Designing a minibinder against Si:ch1073-126c3.2

The target is Si:ch1073-126c3.2, a protein from the fish group Percomorphaceae, and the sequence used here may be just one domain of it. The site of interest combines a short helical stretch with neighbouring loops.

Target sequence: SDQSHNTWHIYEHTECQDAEPRECQQAEAPSNGGLLCVTIANKRFCKPMCSFGYDFGFMRRSRLFDECSEGTKYQWNSQYVGGNKLAVCNGKRLNSFSGATSAYFPKDCLTTKSNSNLGSSILANFVGELKDAGITGDLKSHCLICG

The binder has 79 residues and begins without a reliably predicted position on the target.

Starting design: GELEEFKRILEEFKEELRELFEEFGPLSNKIRKPGPEKFIEKAKEYIAKGEVTPEELEEDKDEFIENQREYLEELRRKQ

Predicted structure:
């Protein structure tokens, strides 16, 4: 049998519920989108993403990703959407484009989750975005949660 | 003007939040802080920059309230 039948193993989905810091509640992935989450330096970062054809509300212009860490008292720091959701994905507005270009799936979250090339690409891009924001360290865990 | 419309929407937001707190009682403490305060802070920032319309603000305000209600209703069902 092919030893590489699961080429997604380095970017394999793991349950975000066991991710550190354990004090952080699991954020909800938006319908018509997903959450790409990582733990670096004992801080949890999640990037909301919308599927093709959907867009964020205007509030998303203020940040690319959200943090939950000791510094945020273990609460997600983008609770201007309400509840445990970090973002909402709505039908695309023709005269508005609220998220960063990298915050949109080429198709949808489930397609990305099942395709190791797509999954590794969005993860690598997110890690690069975190580095550009001054967040560095060993990647401890990651997951992609589809809404 | 447009500034008066923004103020009206933000006052409506505060009133709708108050109604949620009354409806769900102690469960309303599960609204993740500083969510409502953060919403108002960012709304004022974008208003001052001229980077939001009253329609956009009202839509996001309505989504915020609806998401909180759905969350609180889910918590109530699990009790």
């Amino acid at each position: 049998s092919d030893q590489s039948h699961n080429t997604w193993h380095i970017y394999e989905h793991t349950e975000c519920q066991d991710a550190e810091p354990r004090e952080c509640q699991q954020a909800e992935a938006p319908s018509n989108g997903g959450l790409l989450c990582v733990t670096i330096a004992n801080k949890r970062f999640c990037k909301p993403m919308c599927s093709f054809g959907y867009d964020f509300g205007f509030m998303r212009r203020s940040r690319l990703f959200d943090e939950c860490s000791e510094g945020t008292k273990y609460q997600w720091n983008s609770q201007y959407v309400g509840g445990n959701k970090l973002a909402v994905c709505n039908g695309k507005r023709l005269n508005s484009f609220s998220g960063a270009t990298s915050a949109y799936f080429p198709k949808d979250c489930l397609t990305t989750k099942s395709n190791s090339n797509l999954g590794s690409s969005i993860l690598a891009n997110f890690v690069g975005e975190l580095k550009d924001a001054g967040i560095t360290g060993d990647l401890k865990s990651h997951c992609l949660i589809c809404g | 003007g447009e500034l008066e419309e923004f103020k009206r929407i933000l006052e409506e937001f505060k009133e709708e939040l108050r109604e949620l707190f009354e409806e769900f009682g102690p469960l309303s403490n599960k609204i993740r802080k500083p969510g409502p305060e953060k919403f108002i802070e960012k709304a004022k920032e974008y208003i001052a920059k001229g980077e939001v319309t009253p329609e956009e603000l009202e839509e996001d305000k309505d989504e915020f309230i609806e998401n909180q209600r759905e969350y609180l209703e889910e918590l109530r069902r699990k009790q």

All structures and binding effects described here are computed, not measured. Each round mutates the running best and is compared with it, and every mutation is in the binder.

Q: Does Gln68Asn reduce the binder's predicted affinity for the target?

A: No, it raises it. The binder now settles into a defined pose, with Asn68, in helix 4, resting against the target's Gly82 and hydrogen bonding to the backbone of its Gly83. Glycines leave a loop's backbone accessible, and the shorter amide may suit that close approach. This becomes the running best.

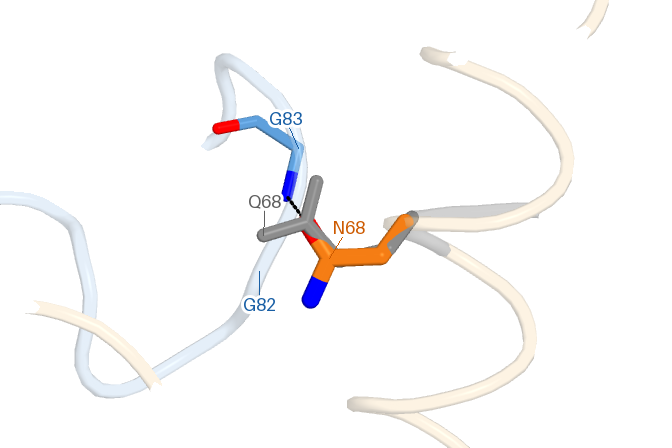
Gln68Asn beside the target's Gly82 and Gly83, with the old side chain gray, the new one orange and target residues blue. Only one of the repeated predictions is pictured each time, with dashes for its possible hydrogen bonds; the discussion ignores those that don't recur across predictions.

Q: Suppose Lys42Leu, Tyr46Phe and Leu57Val were present. Would this become a poorer binder in the model?

A: No, a far better one. In helix 3, Lys42 lay against the target's Met59 and Tyr80, whereas Leu42 meets its Phe58, Met59 and Ser62. Phe46 keeps the tyrosine's contact with the target's Phe58 and adds Arg61, while the smaller Val57, in helix 4, only grazes that phenylalanine. The pose shifts: the binder's Lys38 and Tyr71 gain contacts, and its Phe64 and Asn67 let go of the target's Val81.

Removing a charge and a hydroxyl beside a hydrophobic patch plausibly helps, though no single mutation can take the credit. All three are carried forward.

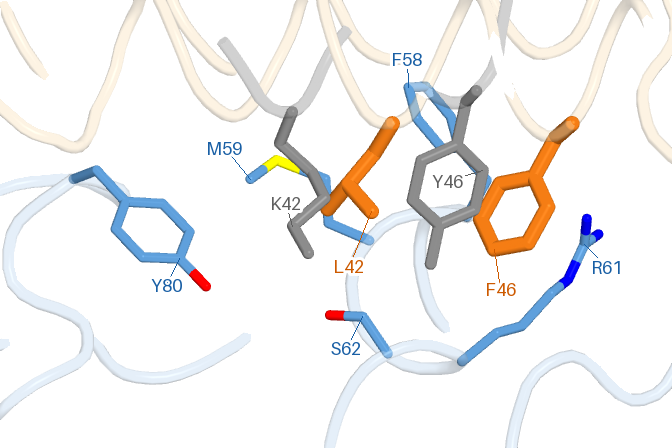
Lys42Leu and Tyr46Phe with the target's Phe58, Met59, Arg61, Ser62 and Tyr80.

Q: Would you expect Leu42Pro with Glu59Phe to destabilise the complex?

A: Yes, it is likely destabilised severely, and no dependable pose remains. Leu42 covered the target's Phe58, Met59 and Ser62, while the binder's Glu59, in helix 4, only brushed the target's Lys92. Proline lacks the backbone NH that a helix needs, which makes it the likelier culprit.

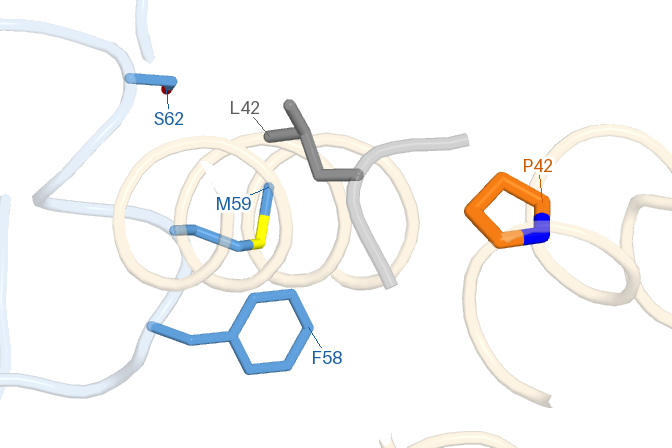
Leu42Pro overlaid on the earlier pose, near the target's Phe58, Met59 and Ser62.

Q: In deciding what to keep, should we expect the variant with Leu42Phe, Asp60Pro and Tyr71Pro to bind worse than the running best?

A: Yes, far worse, and the model cannot place it with confidence. Asp60 lay against the target's Gly57 and Phe58 and hydrogen bonded to the latter's backbone, and Tyr71 covered the target's Gly82 and Gly83. Two prolines remove these side chains and probably distort helix 4, obscuring any effect of Phe42.

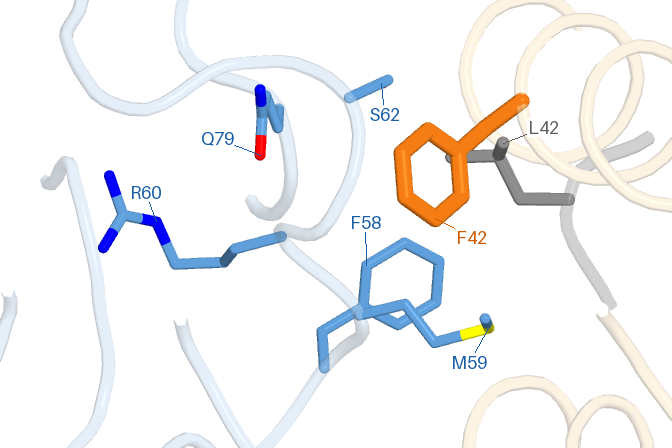
Leu42Phe with the target's Phe58, Met59, Arg60, Ser62 and Gln79.

Q: If the running best acquired Leu42Ile, Glu56Trp and Val57Tyr, which way would predicted binding move?

A: Sharply downward. Ile42 keeps the target's Met59 and Ser62 but misses its Phe58. Trp56 and Tyr57, in helix 4, both reach that ring, but Glu56's salt bridge to the target's Arg61 is gone, as is the contact from the binder's Lys38. Extra aromatic bulk apparently does not make up for these losses.

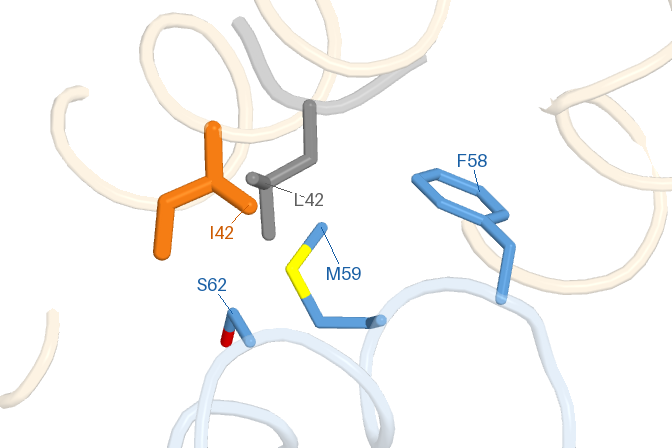
Leu42Ile with the target's Phe58, Met59 and Ser62.

Q: Do Phe39Met, Glu63Leu and Phe64Tyr lower the computed affinity?

A: Yes, greatly, leaving the pose uncertain. Phe39, in helix 3, sat against the target's Phe58 and Met59. In helix 4, Glu63 touched the target's Val88 and hydrogen bonded to its Asn90, and Phe64 met its Tyr80. With three contact points disturbed together, the blame cannot be divided.

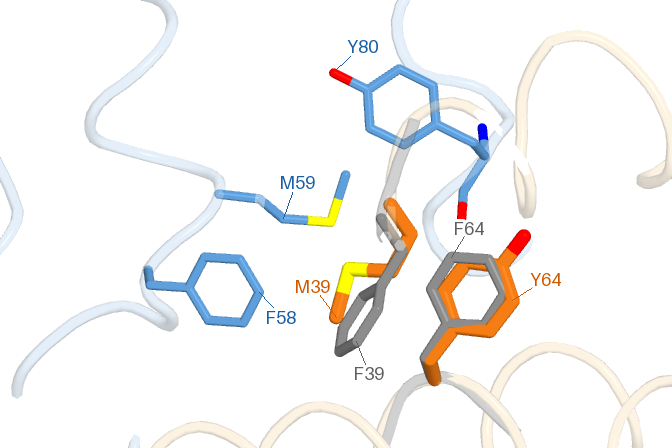
Phe39Met and Phe64Tyr overlaid on the earlier pose, near the target's Phe58, Met59 and Tyr80.

Q: Suppose the binder carried Phe39Leu and Glu63Ile. Would it be predicted to bind more poorly?

A: Yes, much more poorly. Leu39 touches the target's Tyr80 instead of its Phe58 and Met59. Ile63 still meets the target's Val88 but cannot hydrogen bond to its Asn90. Either loss could matter.

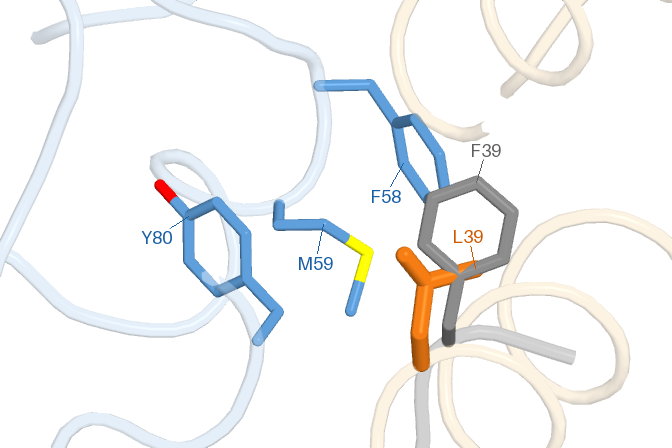
Phe39Leu with the target's Phe58, Met59 and Tyr80.

Q: Would you expect Phe39Tyr, Leu42Phe and Asn68Asp to make the complex less stable?

A: Yes, it is likely far less stable. Tyr39 keeps the phenylalanine's contacts, but Phe42 retains only the target's Met59, and the binder's Lys38 loses its contact. Asn68 only skims the target's Tyr80 and Gly82 in the running best, while Asp68 bonds to the Gly82 backbone. The binder's Glu70 also gains a salt bridge to the target's Lys85. A poor fit at 42, or the cost of burying a hydroxyl or a charge, may outweigh these gains.

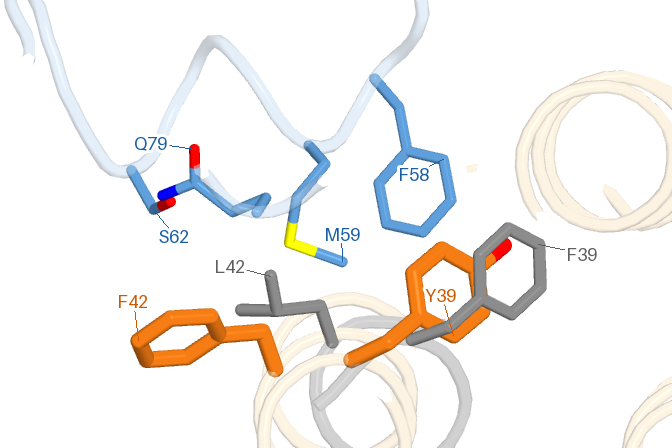
Leu42Phe and Phe39Tyr with the target's Phe58, Met59, Ser62 and Gln79.

Q: Should the variant with Glu51Leu, Asp60Glu and Glu63Gln, as modelled, bind worse than the running best?

A: Yes, worse by a wide margin. Leu51, in a loop, preserves the backbone hydrogen bond to the target's Arg61, and Gln63 preserves the glutamate's contacts. Glu60 even adds contact and a hydrogen bond with the target's Met59. The binder's Lys38 and Tyr71 each lose a contact, but others appear, so the contacts do not explain a drop this large.

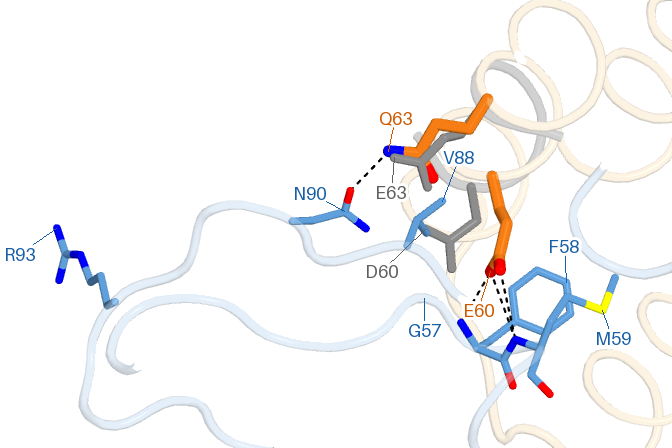
Asp60Glu and Glu63Gln with the target's Gly57, Phe58, Met59, Val88, Asn90 and Arg93.

Q: Imagine adding Gly35Asp and Asp60Glu. In which direction would binding go?

A: Steeply downward, the prediction says. Position 35, in helix 3, has no steady target contact with either residue. Glu60 again reaches the target's Met59, and a few contacts form elsewhere, but the binder's Glu51 and Glu56 both release the target's Arg61. The longer acid may push the partners out of register, or losing the glycine may strain the binder.

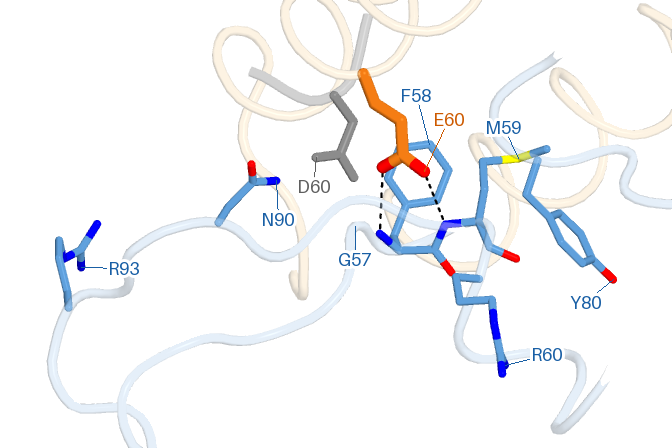
Asp60Glu with target residues including Gly57, Phe58, Met59 and Tyr80.

Q: Does Glu63Leu alone reduce predicted affinity?

A: Yes, it reduces it. Leu63 gives up the contact with the target's Val88 and the hydrogen bond to its Asn90, which it now merely grazes. In these surroundings, leucine seems to offer no packing in exchange for the lost bond.

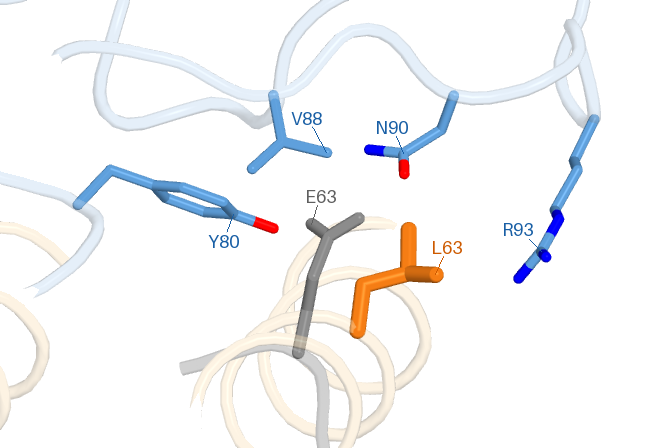
Glu63Leu with the target's Tyr80, Val88, Asn90 and Arg93.

Q: Suppose Glu63Lys were present instead. Would the model make this a poorer binder?

A: Yes, a much poorer one. Lys63 makes only glancing contact with the target's Val88 and Asn90, and the binder's Leu42 slips off the target's Ser62. The hydrogen bond is lost here too, and the reversed charge may add a further cost.

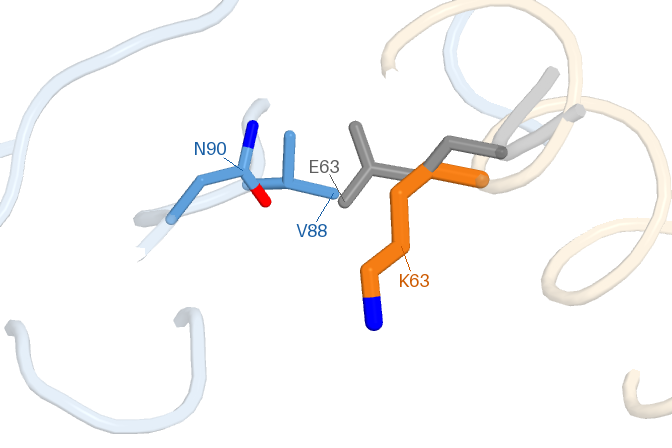
Glu63Lys with the target's Val88 and Asn90.

Q: Would you expect Phe46Glu with Glu56Trp to destabilise the complex?

A: Yes, it is likely destabilised a great deal. Glu46 still touches the target's Phe58 and Arg61 and takes over the salt bridge from position 56. Trp56 lies against the target's Ser96, and the binder's Glu51 loses its backbone bond to that arginine. Moving the salt bridge puts a charge where a ring adjoined the hydrophobic patch, probably a poor trade.

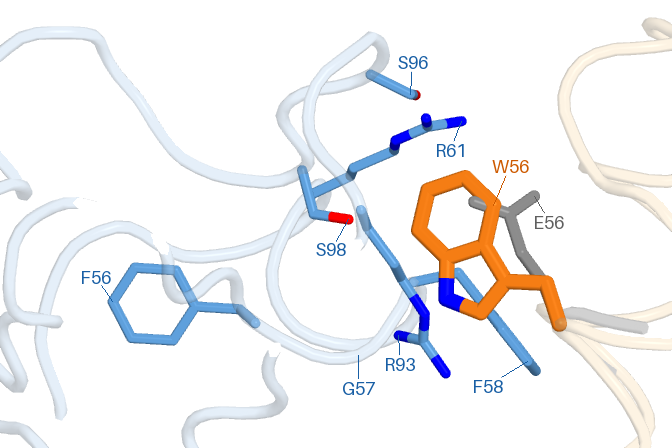
Glu56Trp with target residues including Phe58, Arg61 and Ser96.

Q: Weighing the variant with Lys38Pro, Phe46Lys and Asp60Glu, should we expect it to bind worse than the running best?

A: Yes, far worse, with no trustworthy pose. Lys38 touched the target's Met59, and proline there may disrupt helix 3. Lys46 puts a positive charge where phenylalanine met the target's Phe58 and Arg61. The part played by Glu60 cannot be separated from these.

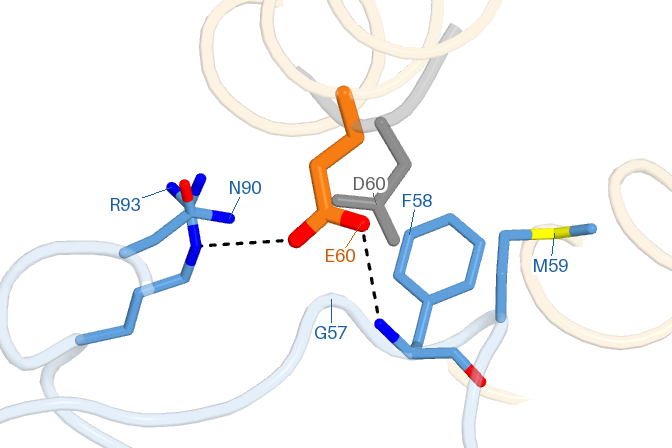
Asp60Glu with the target's Gly57, Phe58, Met59, Asn90 and Arg93.

Q: If the running best acquired only Phe39Leu, where would computed binding move?

A: A long way down. Leu39 keeps the target's Met59 but loses its Phe58. This single mutation suggests that being hydrophobic is not enough here, and that the ring's reach and shape matter.

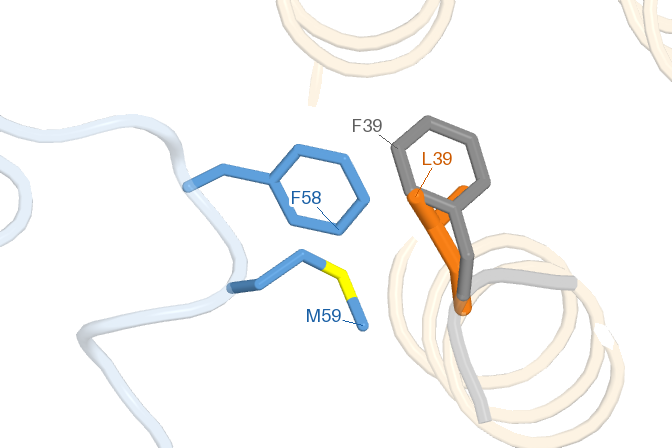
Phe39Leu with the target's Phe58 and Met59.

Q: Do Glu63Leu and Asn67Trp together reduce predicted affinity?

A: No, they raise it. Asn67, in helix 4, hydrogen bonded to the target's Lys85, whereas Trp67 spreads across its Tyr80, Lys85, Ala87 and Val88. Leu63 gives up the bond to the target's Asn90 but now nestles against its Tyr80 and Val88. The binder's Asp60 gains hydrogen bonds to the target's Tyr80 and Met59 backbone, and the binder's Ile31 reaches the target's Val81, although Lys38 loses its contact.

Since Glu63Leu alone was unfavorable, adding tryptophan makes the difference, perhaps by completing a hydrophobic cluster that the leucine can join. Tryptophan without the leucine is untested. Both are carried forward.

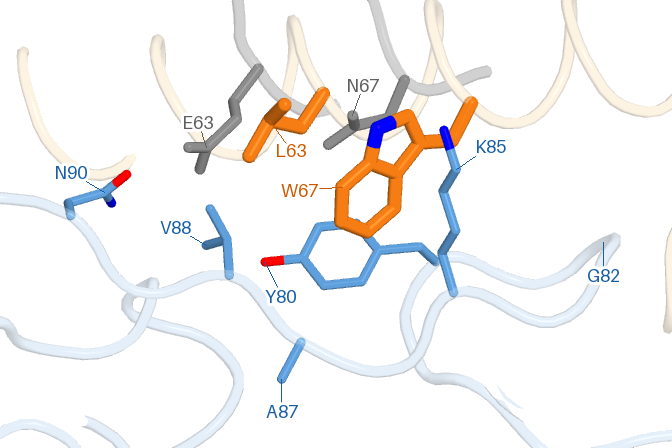
Asn67Trp and Glu63Leu with the target's Tyr80, Gly82, Lys85, Ala87, Val88 and Asn90.

Q: Suppose Arg32Trp and Tyr71Lys were added. Would predicted binding become poorer?

A: Yes, far poorer. Loop position 32 holds no steady target contact before or after. Lys71 leaves the target's Gly82 and Gly83 for a salt bridge with its Glu28, the pose shifts, and the binder's Asp60 loses its newly gained hydrogen bonds. The tyrosine ring may help hold the pose by lying against the glycines.

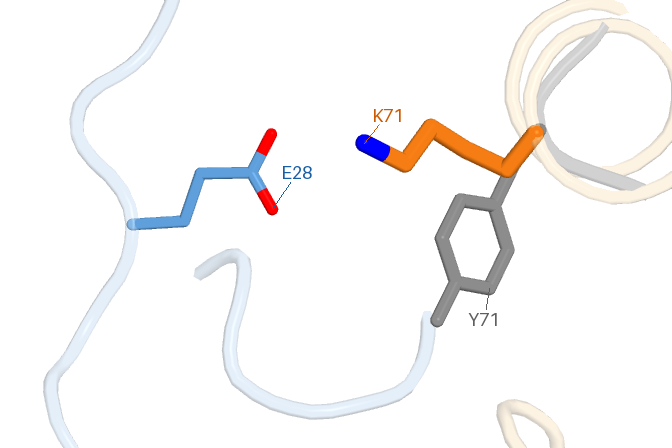
Tyr71Lys with the target's Glu28, the old binder overlaid on the new pose.

The best design overall comes from round 16 and carries Lys42Leu, Tyr46Phe, Leu57Val, Glu63Leu, Asn67Trp and Gln68Asn. It has a confidently modelled interface and is predicted to bind far better than the start.

Final design: GELEEFKRILEEFKEELRELFEEFGPLSNKIRKPGPEKFIELAKEFIAKGEVTPEEVEEDKDLFIEWNREYLEELRRKQ

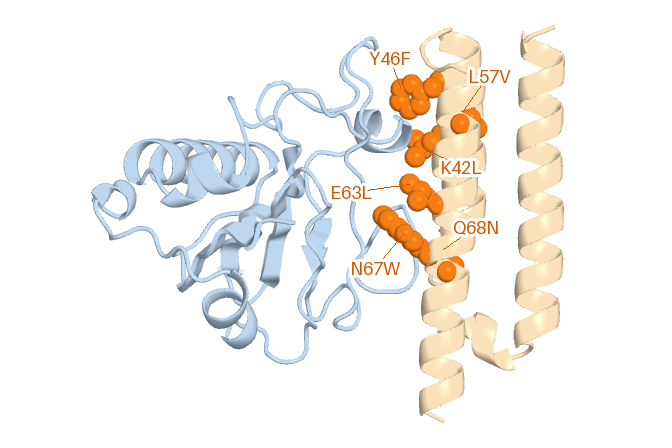
The whole final complex, with the target pale blue, the binder pale orange and side chains that differ from the start as orange spheres.

What does this target want? Around its Phe58 and Met59, the predictions favor a hydrophobic binder face of Phe39, Leu42 and Phe46, supported by Ala43 and Val52, with the clearest evidence for the ring at 39. They favor an acid at binder position 56 for the target's Arg61, and the short Asp60 for the backbone of the target's Phe58 and Met59, although alternatives at both positions were tried only in combination.

Along the target's loop from Tyr80 to Val88, they favor a large aromatic at binder position 67, flanked by Leu63 and Phe64. Without that tryptophan, glutamate is preferred at 63. The binder's Asn68 supplies a short amide for the loop backbone, its Tyr71 covers the glycines, and its Glu70 pairs with the target's Lys85.

The predictions argue against leucine at 39 and lysine at 63 and, less directly, against prolines in the contact helices, charges at 46 and tryptophan at 56. An added hydrogen bond or salt bridge is no assurance of better predicted binding when the surrounding fit is disturbed.